Nanobody mutations at a strand and helix site on Tripartite motif containing 2

A lone tryptophan marks the site on Tripartite motif containing 2 that this nanobody (VHH) is modelled against. It lies among strand residues that include a tyrosine and an isoleucine, and loops and helices supply the rest of the surface. All structures here are predicted, and all binding outcomes are computed from them rather than measured.

Target sequence: SKKKGLSAEEKRTRMMEIFFETKDVFQLKDMEKIAPKEKGITAMSVKDVLQSLVDDGMVDCERIGTSNYYWAFPSKALHVRKRKVEVLESQLSEGNQKYANLQKNIEKAKIGRHETVKQIK

Starting nanobody: QVQLQESGGGLVQAGGSLRLSCTASGRSLSDYSMGWFRQAPGKDREFVAAIFGSRGFTDNAGSVKGRFTISRDNAKNTVYLQMNSLKPEDTAVYYCAAGEGGPPRRPEEADYWGQGTQVTVSS

Predicted structure:
């Protein structure tokens, strides 16, 4: 008979629990040992589940030397980084708007100088 | 939360060595991935080295590979940067950094910074 395994989404959730609970950095081979033991995720599916989390931006992956390393920023740290990006983007938008307003004021000053030249008589 | 204090900077001749220390207070270093960055005048901060993971994985920037070694002593709550074969282009303010996730290999990945220590390498 066929045994029903974990759904893809259940595997993804349980893998995130590993990152969340340990707050550590893993190589693929580490996750292939831990995920079956701790969360019931079959070793054969670990690579694909992990890659899906990387693709969705939930897990970071970086090649360092000859190895790939995987981690998830703790929810607080990830939120802080996203908040920093949002703040910087907002500051840039405000700066662009101030720049546009200054350009507009410069154009008004140029028009006023033309009219001032007419008025110097 | 965590406060980082660098020490060990100074003036050294080319070819010489220095060992920088970064002592953390407030929190254990084992809670963080740690790194060293440096900033020469007029330049952006650049990555030097990181130590990360409970097993102490390391990474070095290509420009310092083979010359600089990052290490840590969790009992002293301290990260070290051993700098050998120093060159004038290593002259910079060196900053200790801590990240709450993976290694802080870019400045935006660091959540906490020390105040820096000056290293000057004379030719």

Numbering is sequential along each chain and follows no antibody scheme. In the starting binder's CDR2, F52 rests on target V25, I64 and Y69, F57 on Q27 and Y69, and D59 on I64. Binder S54 hydrogen-bonds to target D24, and R55 forms a salt bridge with D30. In CDR3, E100 meets target P74 and P103 meets W71, while R105 and R106 pair with target E62. This sequence is the first working design, and every mutation is in the binder.

Due to F57S/R105Y/A110N, the predicted interaction is severely undermined. No reliable pose emerges, so only the earlier contacts offer an explanation. Serine lacks the ring that lay on target Q27 and Y69, and tyrosine cannot replace the salt bridge from binder R105 to target E62. Either loss could matter, whereas A110 had no stable contact to lose.

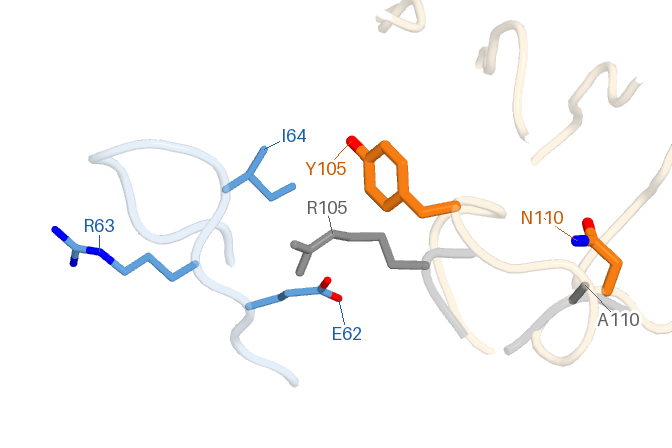
R105Y and A110N near target E62, R63 and I64, with old side chains gray, new ones orange and target residues blue. Only one of the repeated predictions is pictured each time, with dashes for its possible hydrogen bonds; only those that persist from model to model count as bonds in the text.

If P103R/E109L is tested, it is expected to come out far behind the working design. The binder's placement is uncertain. A long, charged arginine may fit poorly where the compact proline sat against target W71. Leucine removes a negative charge near target E62, but any benefit is hidden in this pairing.

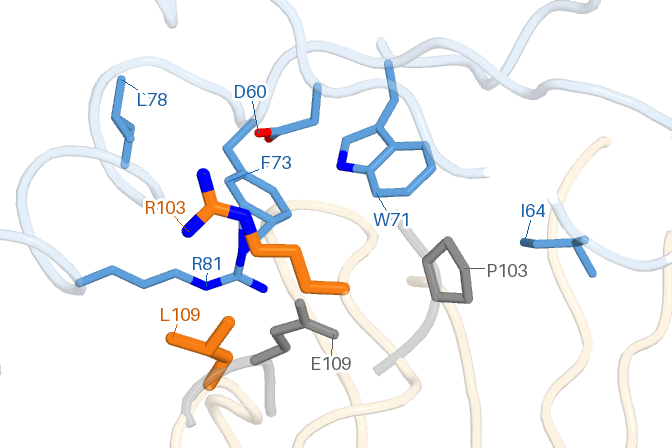
P103R and E109L laid onto the earlier pose, with target I64, W71, F73 and R81.

As a result of F52M/E100K, much of the predicted affinity is lost. The complex has no dependable geometry. Methionine is hydrophobic but lacks the flat ring that spanned target V25, I64 and Y69, and lysine reverses the binder's charge beside target P74. Their effects cannot be separated.

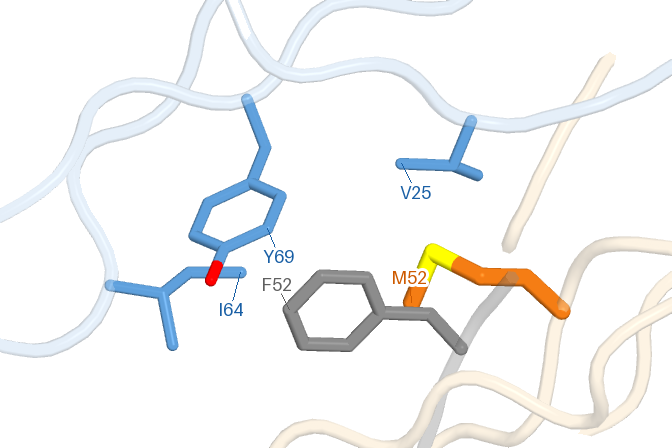
F52M beside target V25, I64 and Y69.

Due to G53T/E100Q/D111P, the modelled interaction is greatly weakened, and no clear binding mode remains. Binder G53 only grazed target D24 and V25, but threonine could crowd that spot. Glutamine removes the charge beside target P74, and proline may distort CDR3 even though D111 had no consistent partner.

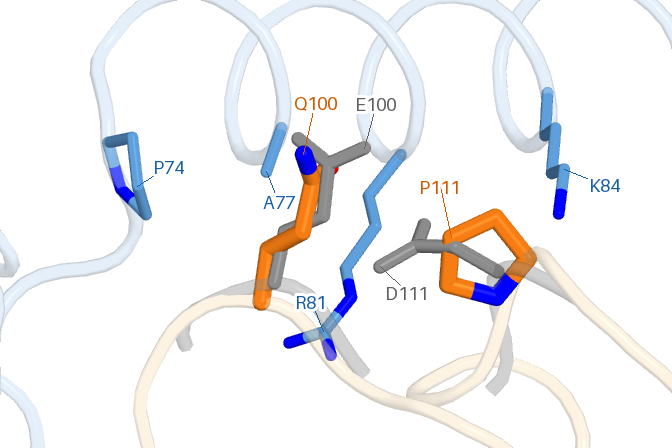
E100Q and D111P superimposed on the earlier pose, with target P74, A77, R81 and K84.

If F52T/S54H is tested, it is predicted to trail the working design. The pose shifts, and T52 only brushes target V25 and F73. Binder H54 keeps the backbone hydrogen bond to target D24 and reaches the backbone of T22, but loses serine's second bond to D24. New contacts from binder R55 and F57 to target V25 apparently do not make up the difference.

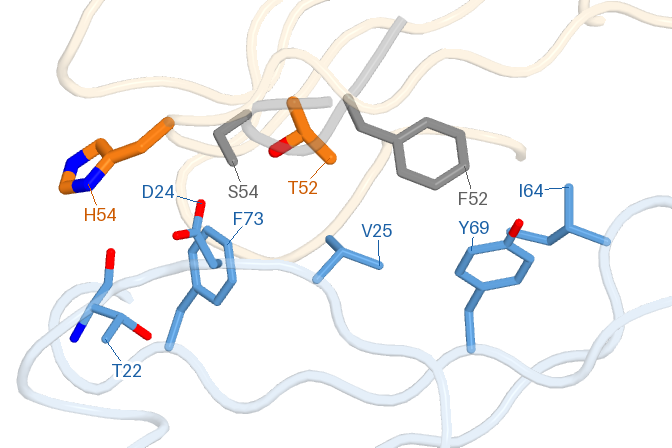
S54H and F52T with target T22, D24, V25, Y69 and F73.

As a result of S54V/F57L/G102I, computed affinity falls sharply. The binder cannot be placed with confidence. Valine has no hydroxyl to offer target D24, leucine removes the ring on Q27 and Y69, and isoleucine adds bulk where glycine skimmed W71 and F73. Any of these could contribute.

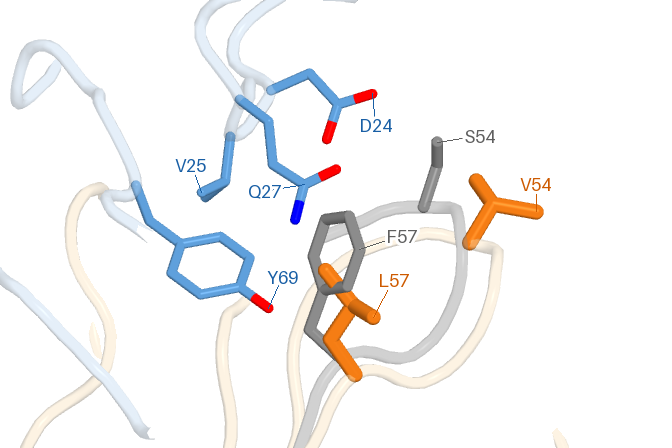
S54V and F57L laid onto the earlier pose, with target D24, V25, Q27 and Y69.

Due to R105Y/E109L, the predicted interaction is badly undermined, again without a trustworthy pose. The pair removes both an attraction to target E62, from R105, and a likely repulsion, from E109. Losing the salt bridge may outweigh that relief, although leucine could itself be unsuitable.

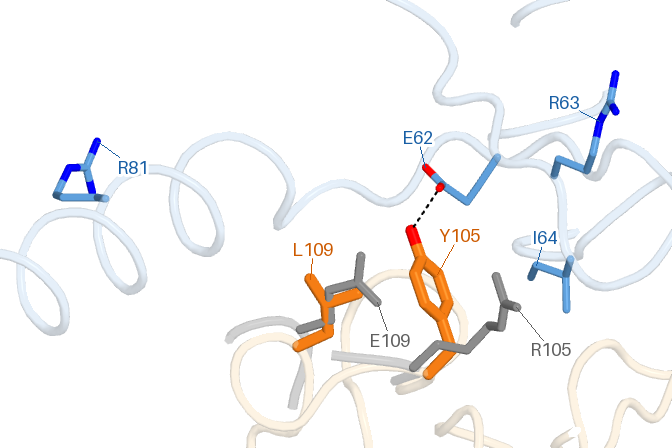
R105Y and E109L near target E62, R63, I64 and R81.

If Y32F/F57Y/E109Y is tested, it is expected to come out ahead, and it becomes the working design. Binder Y57 keeps a ring on target Q27 and Y69 and adds a hydrogen bond to D30, a natural partner for a hydroxyl. Y109 removes the like charge near target E62 and lightly touches R83, while position 32 still has no regular contact. Binder R55 gains a salt bridge to target D24 and packing against F26, as binder R106 loses its bridge to E62. Either new tyrosine could explain the gain.

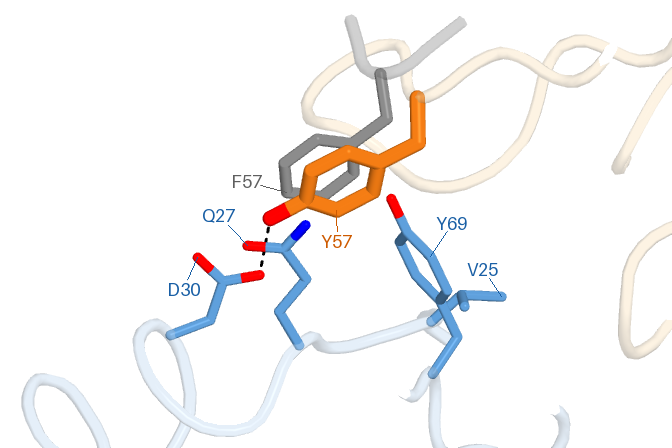
F57Y with target V25, Q27, D30 and Y69.

As a result of P107A/A110I, predicted affinity is gained, and both mutations are carried forward. A107 comes just within reach of target R83, and I110 hydrogen-bonds to that residue through its backbone. In CDR2, Y57 adds packing against target F26 and D30 and a bond to the Q27 backbone. These changes suggest a better-seated binder more than a specific role for the isoleucine side chain.

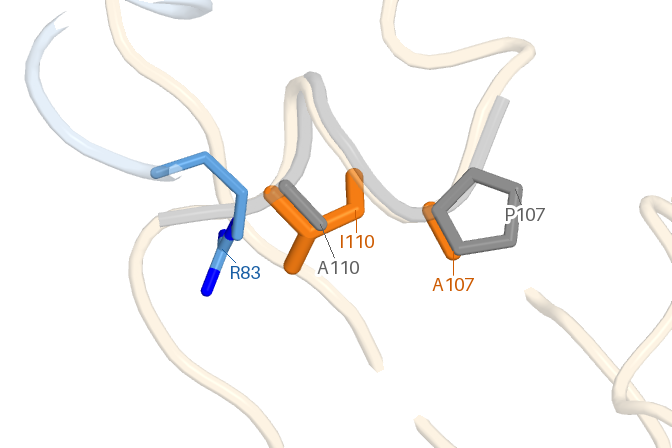
A110I and P107A beside target R83.

Due to L29I/S33N/G99I, the modelled interaction is reinforced, and this becomes the working design. I99 lies against target H79 in the helix, where glycine made no lasting contact. The CDR1 contacts are unchanged, so I99 is the likeliest contributor, though it is not tested alone. Binder Y109 trades packing on target H79 for V80, and R105 settles against E62. The gain comes although binder R55 loses its salt bridge to target D30 and binder R106 approaches the like-charged target K76.

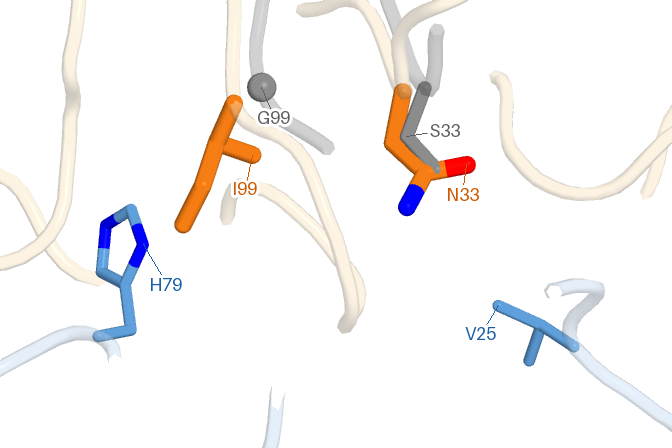
G99I and S33N with target V25 and H79.

If Y57Q/D59G/Y109M is tested, it is predicted to fall behind the working design. Q57 still meets target Y69 and bonds to the V25 backbone, but gives up F26, Q27 and D30. G59 scarcely reaches target I64, and M109 leaves K76, H79 and V80. Contact thins under both CDR2 and CDR3, which probably outweighs the restored bridge from binder R55 to target D30.

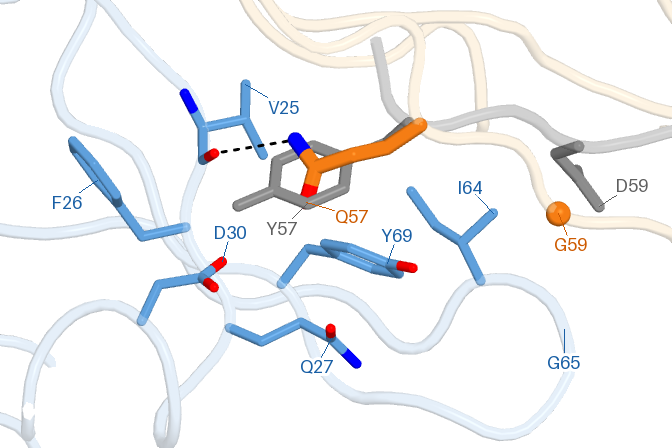
Y57Q and D59G with target V25, F26, Q27, D30, I64 and Y69.

As a result of D59I/Y109H/I110V, a large share of the computed affinity is lost. I59 rests on target I64 as aspartate did, but neither H109 nor V110 holds a contact. Binder Y57 also loses target F26 and its bond to the Q27 backbone. Release of the target helix is a plausible cause.

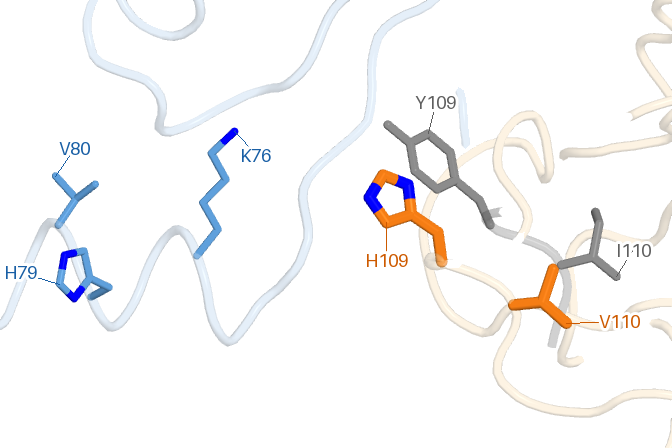
Y109H and I110V near target K76, H79 and V80.

Due to Y109G/I110A, the predicted interaction is strongly undermined. Both smaller residues disengage, binder I99 leaves target H79, and Y57 suffers the same losses as in the previous design. Because CDR2 is not mutated here, this stretch of CDR3 appears to support the seating of the whole binder.

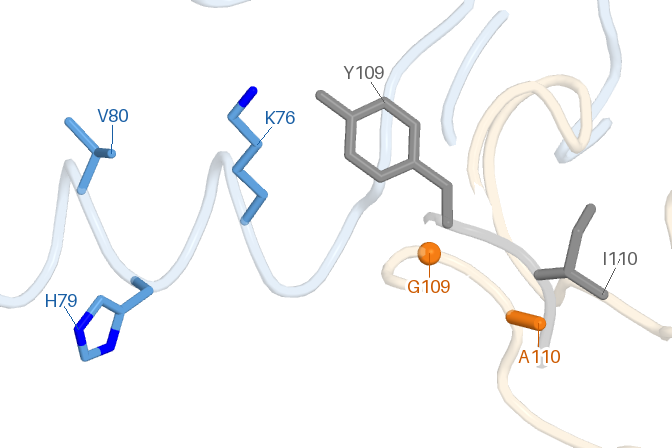
Y109G and I110A near target K76, H79 and V80.

If S54K/E100Y/I110D is tested, it is expected to finish far behind the working design. Each new residue finds partners on the target: K54 at T22 and D24, Y100 at F73, P74, K76 and H79, and D110 at R83 and K84. However, the pose moves, serine's side-chain bond to target D24 disappears, and binder Y57 and I99 lose contacts. The local gains seem to come at the expense of the established interface.

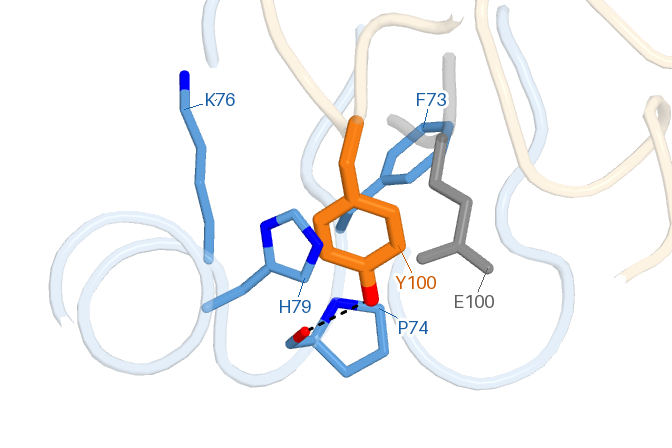
E100Y with target F73, P74, K76 and H79.

As a result of F52W/Y57L/D111E, predicted affinity drops steeply, and no credible pose is found. Tryptophan may be too large for the patch formed by target V25, I64 and Y69, and leucine has neither the ring nor the hydroxyl of Y57. In the working design, D111 now hydrogen-bonds to target H79 and forms a salt bridge with R83, a geometry that the longer glutamate might upset.

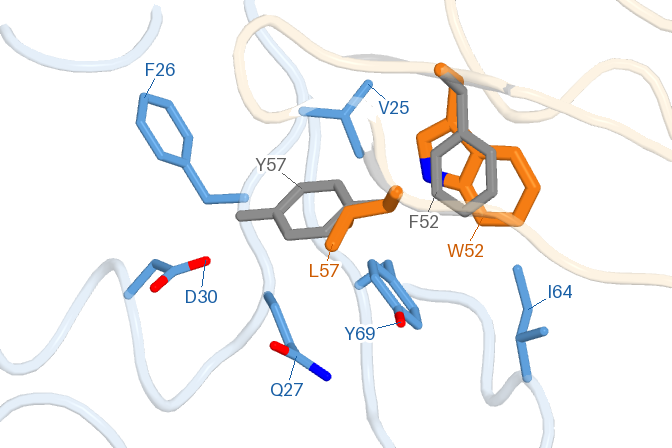
Y57L and F52W superimposed on the earlier pose, with target V25, F26, Q27, D30, I64 and Y69.

Due to G53V/P103V/I110L, the modelled interaction is heavily impaired, leaving the binder's position unresolved. Valine, like threonine earlier, puts a branched side chain at position 53 beside target D24 and V25. Replacing P103 may also loosen the loop on target I64 and W71. I110 has only a marginal contact with target R83 to lose by this stage.

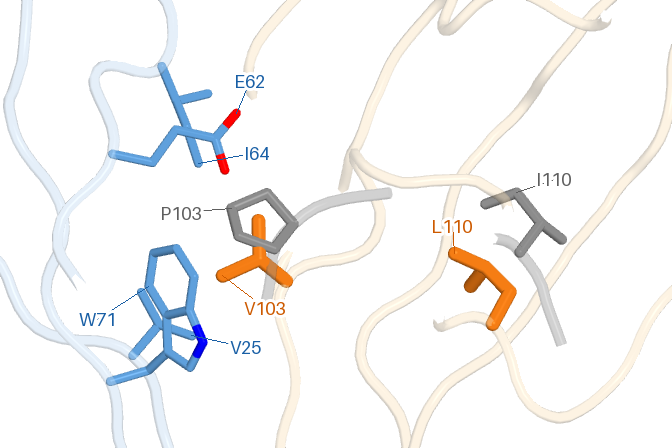
P103V and I110L with target V25, E62, I64 and W71.

If S54G/D59E is tested, it is predicted to land far behind the working design. G54 retains only the backbone bond to target D24, while E59 keeps I64 and adds packing and a hydrogen bond with Y69. The binder shifts, taking F52 off target I64, I99 off H79 and E100 off P74. The local contacts do not reveal which mutation drives the shift.

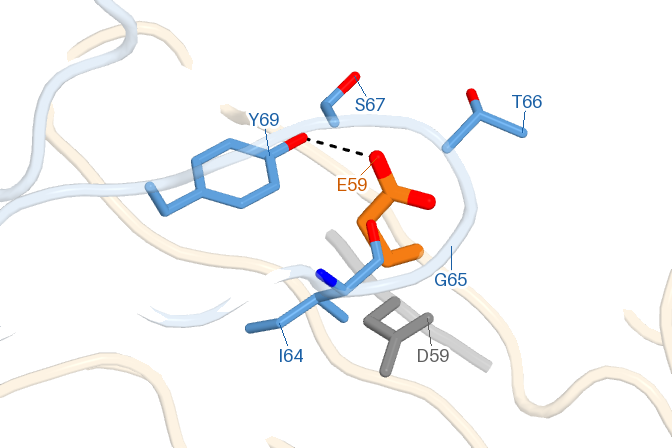
D59E with target I64, G65, T66, S67 and Y69.

The best design overall carries L29I/Y32F/S33N/F57Y/G99I/P107A/E109Y/A110I. It is predicted to bind far better than the starting nanobody, and its interface is modelled with confidence.

Final sequence: QVQLQESGGGLVQAGGSLRLSCTASGRSISDFNMGWFRQAPGKDREFVAAIFGSRGYTDNAGSVKGRFTISRDNAKNTVYLQMNSLKPEDTAVYYCAAIEGGPPRRAEYIDYWGQGTQVTVSS

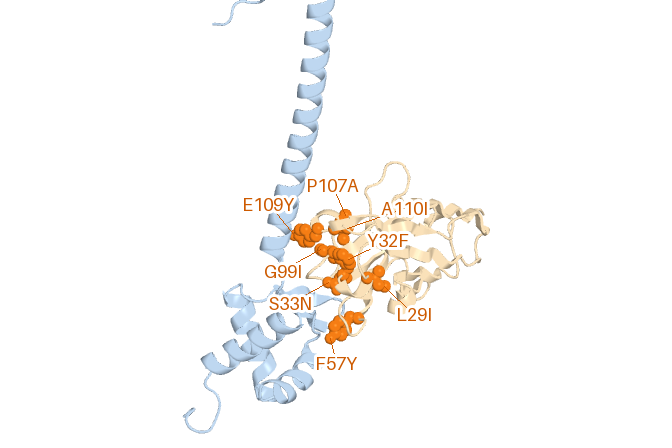
The final complex, with the target pale blue, the binder pale orange and side chains that differ from the start as orange spheres.

The predictions favor a binder that covers the target's strands, the loop around D24 and the helix around H79 together. In CDR2, they favor phenylalanine at 52 on target V25, I64 and Y69, glycine at 53, and a small hydrogen-bonding serine at 54 and an arginine at 55 for target D24. A tyrosine at 57 offers a ring to target F26, Q27 and Y69 and a hydroxyl to D30, while aspartate at 59 rests on I64.

In CDR3, they favor a compact proline at 103 on target I64 and W71, and a positive charge at 105 for E62. The target helix is best served by hydrophobic isoleucine at 99 against H79, a large aromatic tyrosine at 109 against K76 and V80, and a short acid at 111 for H79 and R83.

Since the mutations come in groups, these individual preferences are inferences. The predictions disfavor removing the rings at binder positions 52, 57 and 109, enlarging 52 or 53, replacing S54, P103 or R105, and adding local contacts that displace the rest of the interface.